# Fitting a nanobody to a polar helix

How does a binder grip a helix whose surface mixes charged and polar side chains with a few greasy ones? Water already suits the polar groups, so any that get covered need new partners, while the nonpolar patches call for a close fit. Our target, the AsnC/Lrp ligand binding domain-containing protein, a transcription regulator from the TACK group, poses this problem.

Target: MKAFVEIKIEAGANIERIIQLLRSTEGVKEAFAVTGHTDIIASVEASDLKGIADVVTQKIHAIKGIDNTETMVCVED

Starting nanobody: QVQLQESGGGLVQAGGSLRLSCAASGSSIRIKNVGWYRQAPGKQREFVAISDDNDAEYAGSVKGRFTISRDNAKNTVYLQMNSLEPEDTAVYYCNVMEDYTEYWGQGTQVTVSA

Predicted complex (target, then binder):
């Protein structure tokens, strides 16, 4: 199961440090700084929806400097 | 090209100390975003410590026992490991992030015997 996570960081946060941590997080496959209404797009993979939610809530949100996330689960399997 | 070389690993008894070093070479790149990660056999790589110019963060399992530091004149990052426990046994990797590019060392083995 695959999801994309839009990540907004706090003002003044070190975006490279956050990406460094994201790319080394279990379940996170990619993370890129982007332009537009969000700061980072990450791809997350897990066995099921609970697994996706656990990566986001327990691992991604544990990283200092993250303000807000929005998770978009792929409708294609 | 940035190359990272870890050293300082080895065999130590529980309660002992080791100091790991990570030397950056082949570039004039300033070491800003640096980290230490570890991987035990059959387990996934886990975060140990990360630092930038302002702050350092540690995994809960090592907080208070490990200290990340750096010597910018030598382009070297250190991990001081105190009060070592058998569960700290792993290959330790240094990691540097520069311009959204990650650089990894080859790893140094740390083995903590009971």
């Amino acid at each position: 199961m695959k999801a994309f996570v839009e990540i907004k960081i706090e003002a003044g946060a070190n975006i490279e440090r956050i990406i460094q941590l994201l790319r080394s997080t279990e379940g996170v496959k990619e993370a890129f700084a982007v332009t537009g209404h969000t700061d980072i797009i990450a791809s997350v993979e897990a066995s099921d929806l609970k697994g996706i939610a656990d990566v986001v809530t327990q691992k991604i949100h544990a990283i200092k400097g993250i303000d807000n996330t929005e998770t978009m689960v792929c409708v294609e399997d | 090209q940035v190359q990272l070389q870890e050293s300082g690993g080895g065999l130590v008894q529980a309660g002992g100390s080791l100091r790991l070093s990570c030397a950056a070479s082949g570039s004039s790149i300033r070491i800003k975003n640096v980290g230490w990660y570890r991987q035990a056999p059959g387990k996934q790589r886990e975060f140990v410590a990360i630092s930038d110019d302002n702050d350092a963060e540690y995994a809960g399992s090592v907080k208070g026992r490990f200290t990340i530091s750096r010597d910018n004149a030598k382009n070297t990052v250190y991990l001081q490991m105190n009060s070592l426990e058998p569960e700290d046994t792993a290959v330790y990797y240094c990691n540097v992030m520069e311009d959204y590019t990650e650089y990894w060392g080859q790893g140094t083995q740390v083995t903590v015997s009971a």

Residues are numbered sequentially along each chain, without an antibody numbering scheme. All structures and outcomes here come from a prediction model, and real binding may differ. Each candidate is built on and compared with the baseline, the best design so far.

## 1. Y100K

With Y100K in CDR3, the nanobody is expected to be a much weaker binder. The tyrosine lies against target I15, E16, I19 and A33, and the lysine version has no reliable placement. A flexible, charged chain is probably a poor substitute for a ring on this largely nonpolar patch.

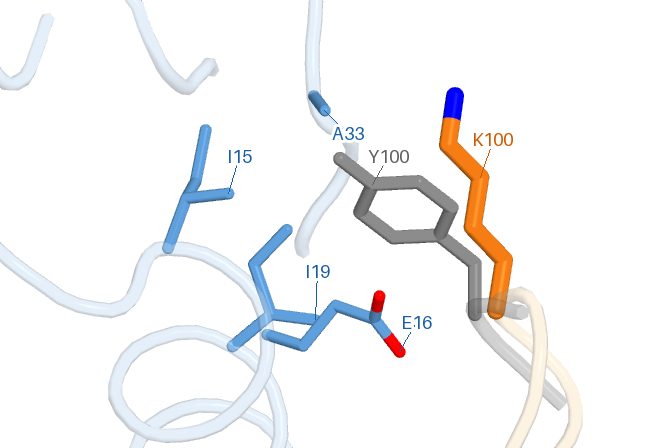
Y100K laid onto the earlier pose, with the old side chain gray, the new one orange and target I15, E16, I19 and A33 blue. Dashes in these pictures mark polar contacts in a single prediction; the text follows the consensus of the predictions, so the two can differ.

## 2. E98Q

E98Q, also in CDR3, leaves predicted binding about the same. Both side chains only graze target E16, so removing the negative charge seems to matter little. Binder I50 loses its contact with target R17, and the change is not kept.

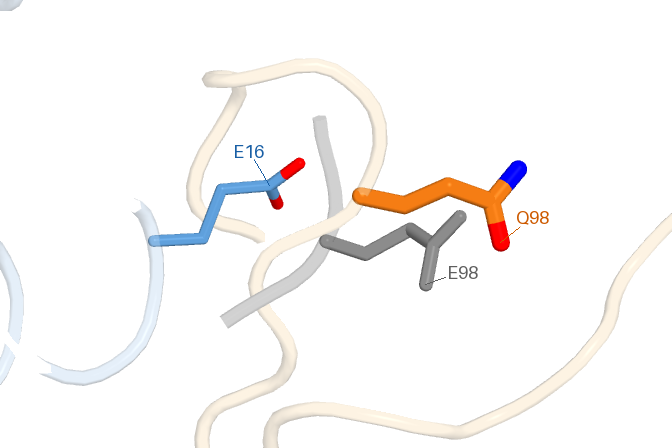
E98Q beside target E16.

## 3. V96I + D99S + Y100K

This CDR3 combination is expected to bind far more weakly, and the model cannot place it with confidence. D99S removes a negative charge close to target E16, and V96I enlarges a residue that skims target Q20. Y100K was damaging alone and could account for the result, so we learn little about the other two.

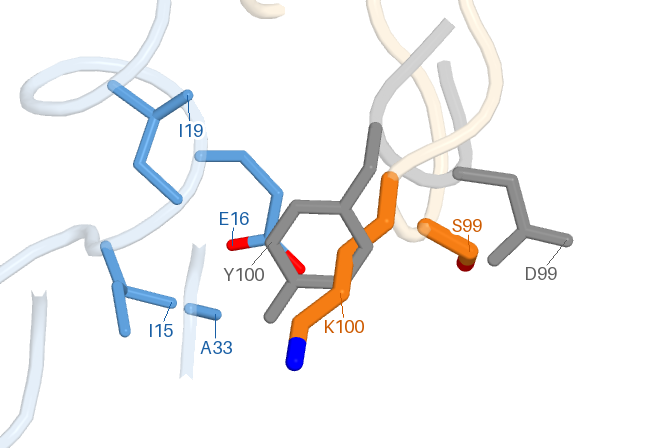
Y100K and D99S with target I15, E16, I19 and A33.

## 4. S51G

S51G in CDR2 is expected to make a stronger binder. The serine has no steady target contact, and the glycine only brushes target R17. The gains come elsewhere, as hydrogen bonds involving the backbone link binder D55 to R17 and binder N95 to target Q20. Glycine's flexibility may let the loop settle more comfortably. This becomes the baseline.

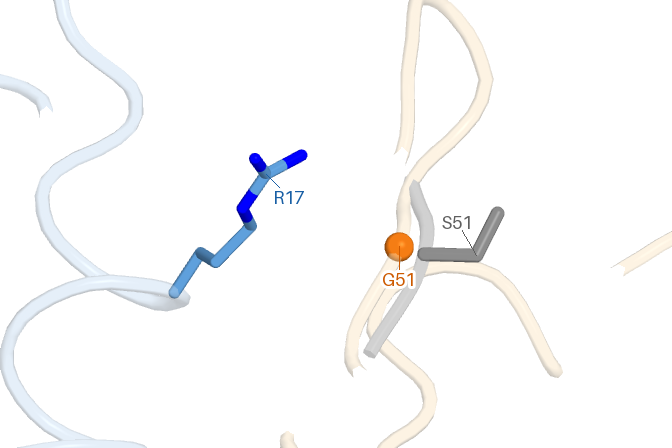
S51G near target R17.

## 5. E102L

A much stronger binder is expected from E102L in CDR3. Glutamate rests against target R23 without a salt bridge, while leucine covers both R23 and S24. An arginine has a hydrocarbon stem beneath its charged tip, and leucine plausibly fits there without the cost of partly burying a charge.

Other contacts shift too. Binder N33 moves its hydrogen bond from target N14 to R17, and binder Q44 gains contact with target E26. Binder Y37 loses a hydrogen bond to S24, and binder D52 no longer leans on R17. The baseline now carries S51G + E102L.

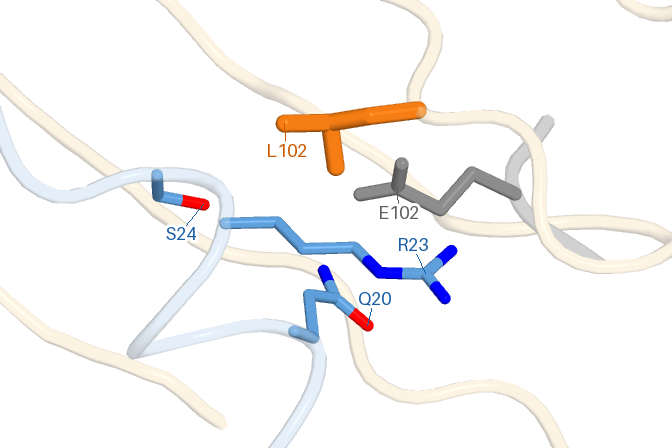
E102L with target Q20, R23 and S24.

## 6. G35I

G35I in CDR1 is expected to weaken binding sharply. Isoleucine presses against target Q20 and L21, where glycine hardly reaches Q20, and binder Y100 gains contact with target I19. However, binder N33, Q44 and R45 lose contacts with target R17, K59 and E26, respectively. The added bulk may wedge the surfaces out of alignment.

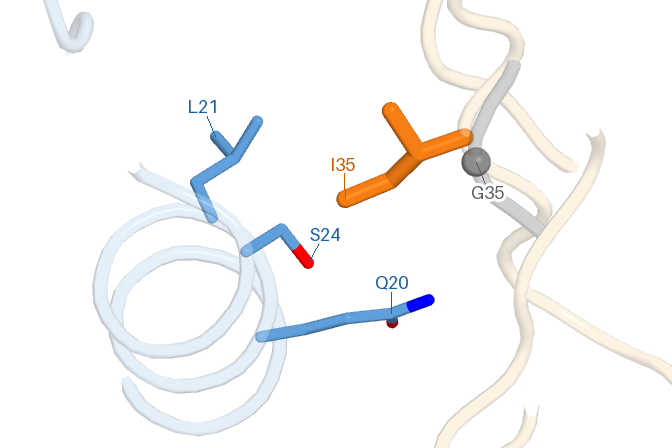
G35I with target Q20, L21 and S24.

## 7. G35D

The G35D candidate is also expected to be a much weaker binder, with no dependable docking arrangement. Aspartate would bring both bulk and charge into the space beside target Q20. Together with the isoleucine result, this suggests that the site needs the room glycine leaves.

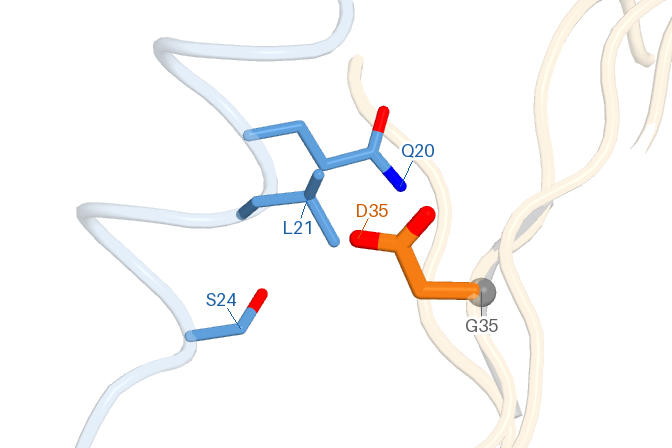
G35D laid onto the earlier pose, near target Q20, L21 and S24.

## 8. N33S + D55Y + L102N

Predicted binding falls steeply with these changes, one in each CDR, and no convincing complex forms. They shorten a hydrogen-bond partner of target R17, remove an acid that forms a salt bridge with it, and replace the leucine over target R23 and S24 with a polar amide. Any of them could be responsible.

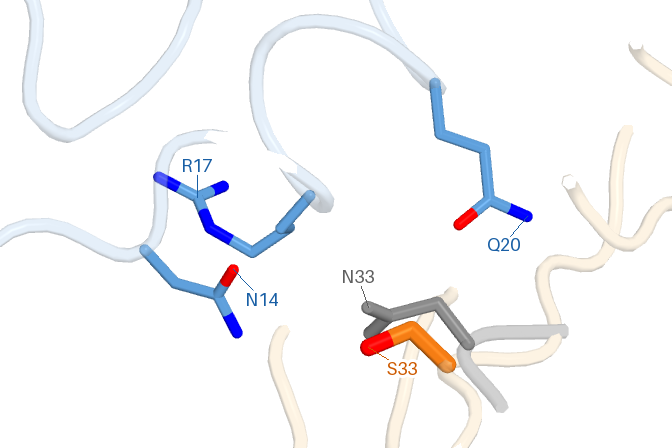
N33S with target N14, R17 and Q20.

## 9. N33D

N33D in CDR1 is expected to bind about as well as the baseline. A salt bridge replaces the hydrogen bond to target R17, the backbone bond to target Q20 stays, and binder Y37 regains its bond to target S24. Binder acids already surround R17, so another may add little. The baseline stands.

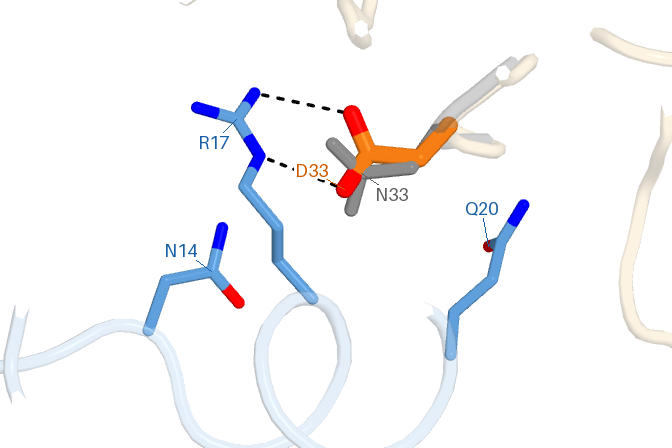
N33D with target N14, R17 and Q20.

## 10. V96N

A weaker binder is expected with V96N in CDR3. Both residues make only glancing contact with target Q20, but binder L102 loses its hold on target S24. Valine favors an extended backbone more than asparagine does, so it may support the loop from within.

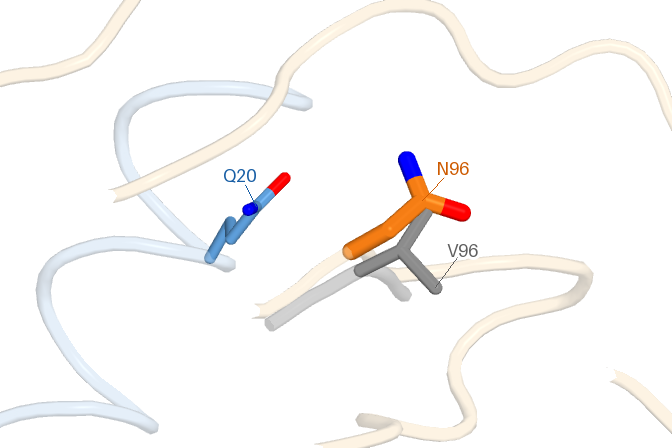
V96N near target Q20.

## 11. I29L

I29L makes no appreciable difference to predicted binding and is not kept. Neither residue at this CDR1 position touches the target steadily, and the two are similar in size and chemistry.

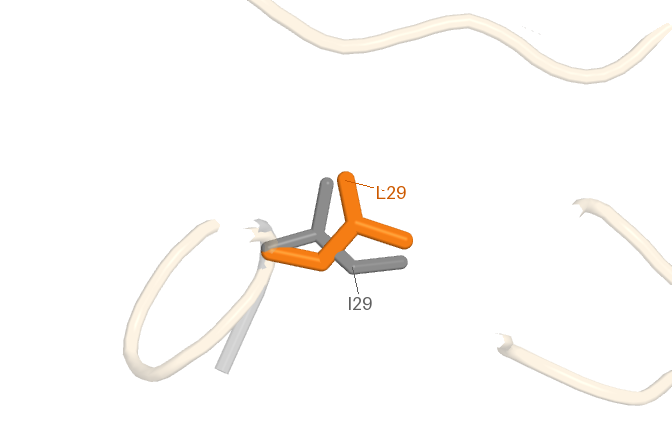
I29L, with no target residue close enough to be drawn.

## 12. I50Y

Changing CDR2 with I50Y is expected to give a far weaker binder. Tyrosine meets the same target residues as isoleucine: R17, Q20 and L21. Yet binder N33 loses R17, and binder R45 loses its packing against target E26. The larger ring probably keeps its own contacts at its neighbors' expense.

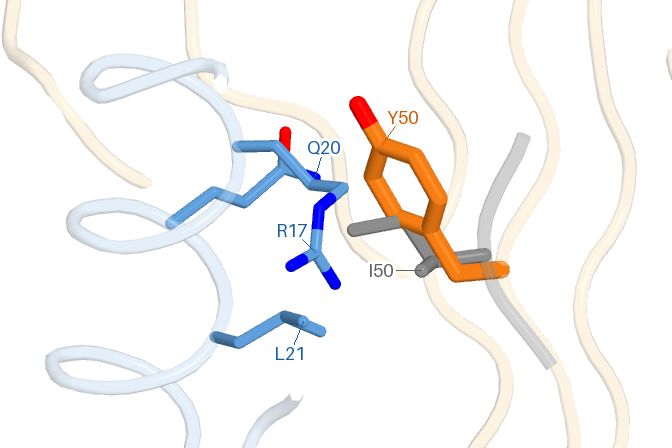
I50Y against target R17, Q20 and L21.

## 13. Y100K

On the present baseline, Y100K is expected to leave binding essentially unchanged. The tyrosine now lies against target R23, away from the patch it covered in the starting design. Lysine gives up that packing but keeps the backbone hydrogen bond to R23. The change is not adopted here, though it shows how much a substitution's cost can depend on the rest of the interface.

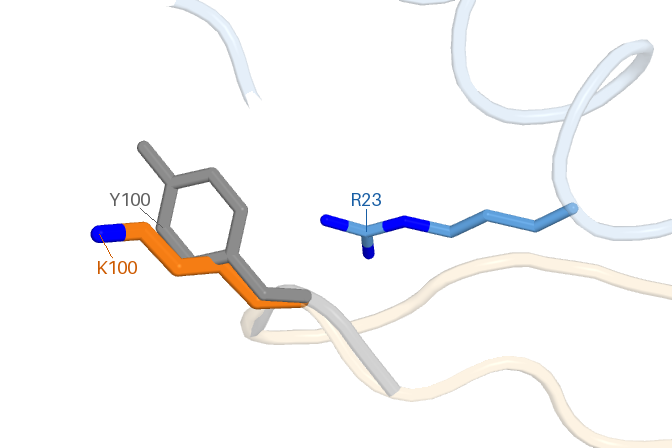
Y100K beside target R23.

## 14. D55E

The D55E candidate is expected to be a weaker binder. This CDR2 position keeps its backbone hydrogen bond to target R17 but loses the salt bridge, and binder R45 stops resting against target E26. The charge is the same, so glutamate's extra carbon probably puts the acid in the wrong place.

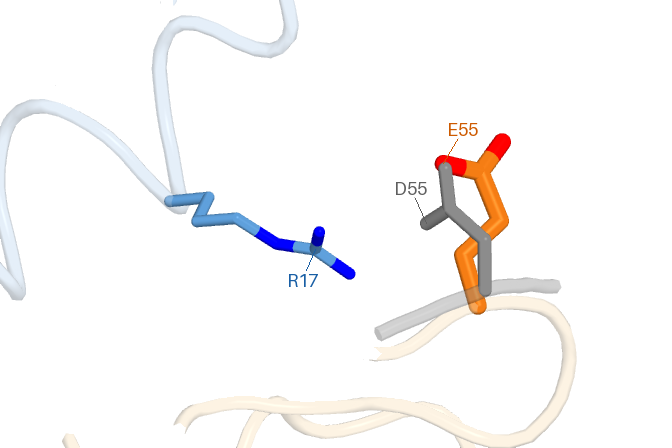
D55E beside target R17.

## 15. I50Q

With I50Q, expected binding is much weaker, and the model finds no settled position for the nanobody. A polar amide replaces the hydrocarbon that sits against target R17, Q20 and L21. Since tyrosine also fared badly, this spot appears to need a side chain that is both nonpolar and compact.

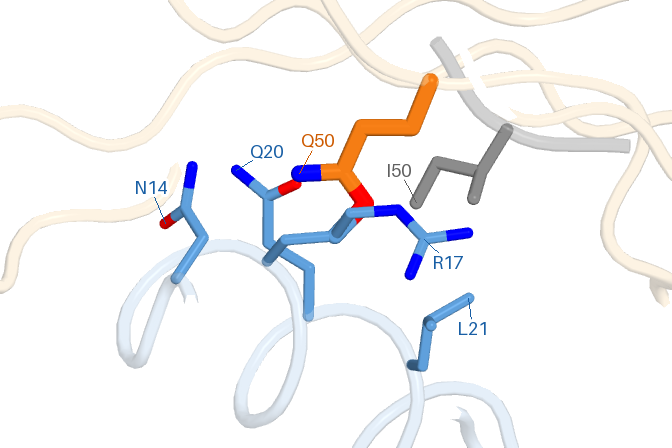
I50Q with target N14, R17, Q20 and L21.

## 16. N33D + N95S + M97T

This trio is expected to produce a much weaker binder. D33 makes its salt bridge with target R17, but the shorter CDR3 side chains fall short. Serine loses N95's hydrogen bonds to target Q20 and S24, and threonine gives up M97's close fit over target I19, Q20 and R23. N33D was neutral alone, which points to the CDR3 changes without separating them.

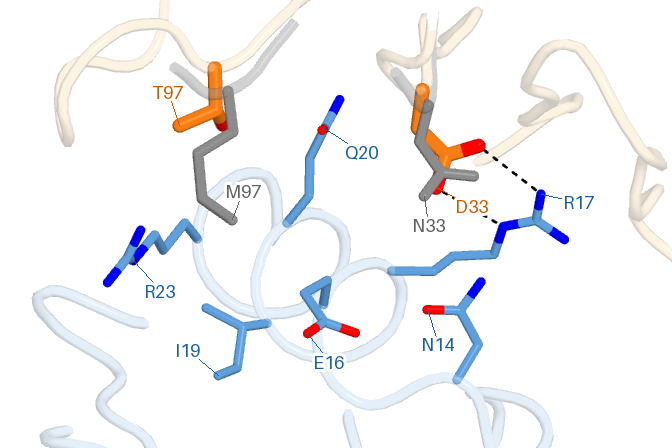
N33D and M97T with target residues including R17, I19, Q20 and R23.

## 17. I31L + N33D + Y100K

Together, these changes are expected to give a stronger binder. D33 forms the salt bridge to target R17, K100 keeps the backbone bond to target R23, and CDR1 position 31 has no steady target contact before or after. Binder R45 loses its packing against target E26.

The contacts do not clearly explain the gain. N33D and Y100K were each neutral on this baseline and I31L is untested alone, so the credit belongs to the combination. All three enter the baseline.

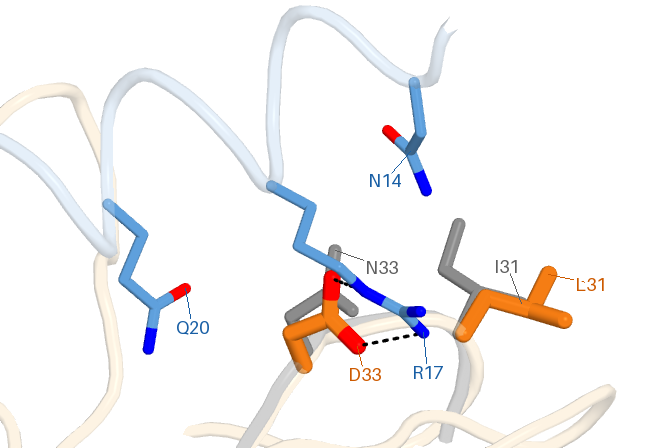
N33D and I31L with target N14, R17 and Q20.

## 18. D33P + V34I + L102A

Expected binding drops a long way for this candidate, whose placement is uncertain. Proline removes the salt bridge to target R17 and constrains the backbone that bonds to target Q20. Isoleucine adds bulk near Q20, and alanine offers less to cover target R23 and S24. Their individual effects cannot be untangled.

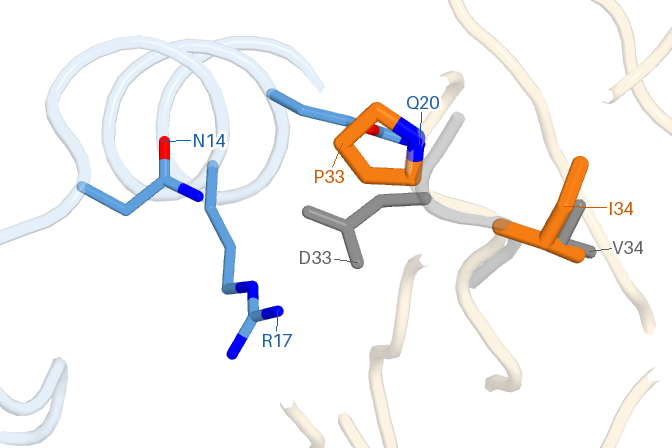
D33P and V34I with target N14, R17 and Q20.

## 19. D55H

D55H is expected to make a far weaker binder, without a trustworthy bound structure. Histidine is bulkier and lacks the negative charge that pairs with target R17. Taken with D55E, this suggests that both charge and length matter here.

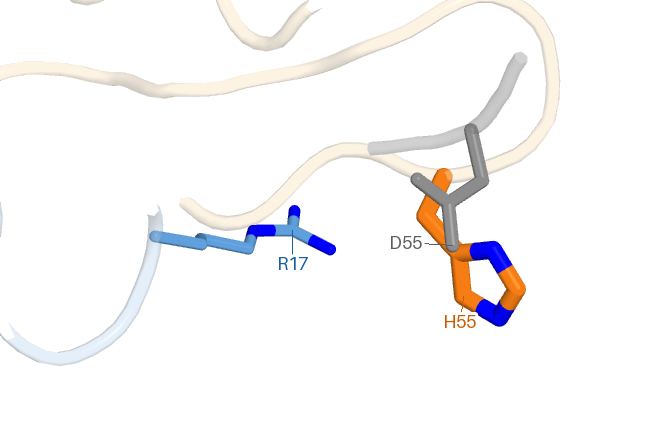
D55H beside target R17.

## What the target wants

The best design is candidate 17, carrying I31L + N33D + S51G + Y100K + E102L. It is expected to be a much stronger binder than the starting nanobody, and its interface is predicted with confidence.

Final nanobody: QVQLQESGGGLVQAGGSLRLSCAASGSSIRLKDVGWYRQAPGKQREFVAIGDDNDAEYAGSVKGRFTISRDNAKNTVYLQMNSLEPEDTAVYYCNVMEDKTLYWGQGTQVTVSA

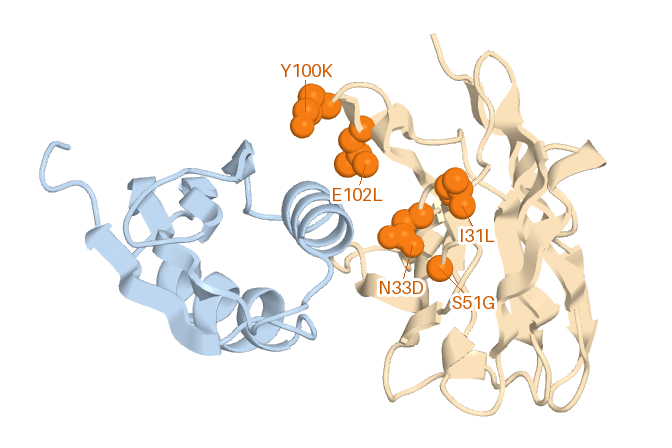
The final complex, with the target pale blue, the binder pale orange and side chains that differ from the start as orange spheres.

The predictions favor acids around target R17, supplied by binder D33, D52, D55 and E57. Position 55 prefers aspartate, while position 33 also tolerates asparagine. Along the helix, they favor well-fitted nonpolar side chains: binder I50 and F47 at target L21, M97 across target I19, Q20 and R23, and L102 over target R23 and S24. Binder N95 provides hydrogen bonds to Q20 and S24.

The framework completes the modelled interface, with binder Y37 and W104 against target S24, and Q44 and R45 reaching target E26. Behind the contacts, glycine is favored at binder positions 35 and 51, and valine over asparagine at 96.

The predictions argue against filling the space at 35, putting a large ring or polar amide at 50, and shortening 95 and 97 together. Lysine at 100 is best avoided while the tyrosine there covers the target's I15 and I19, but is tolerated once that position rests at R23.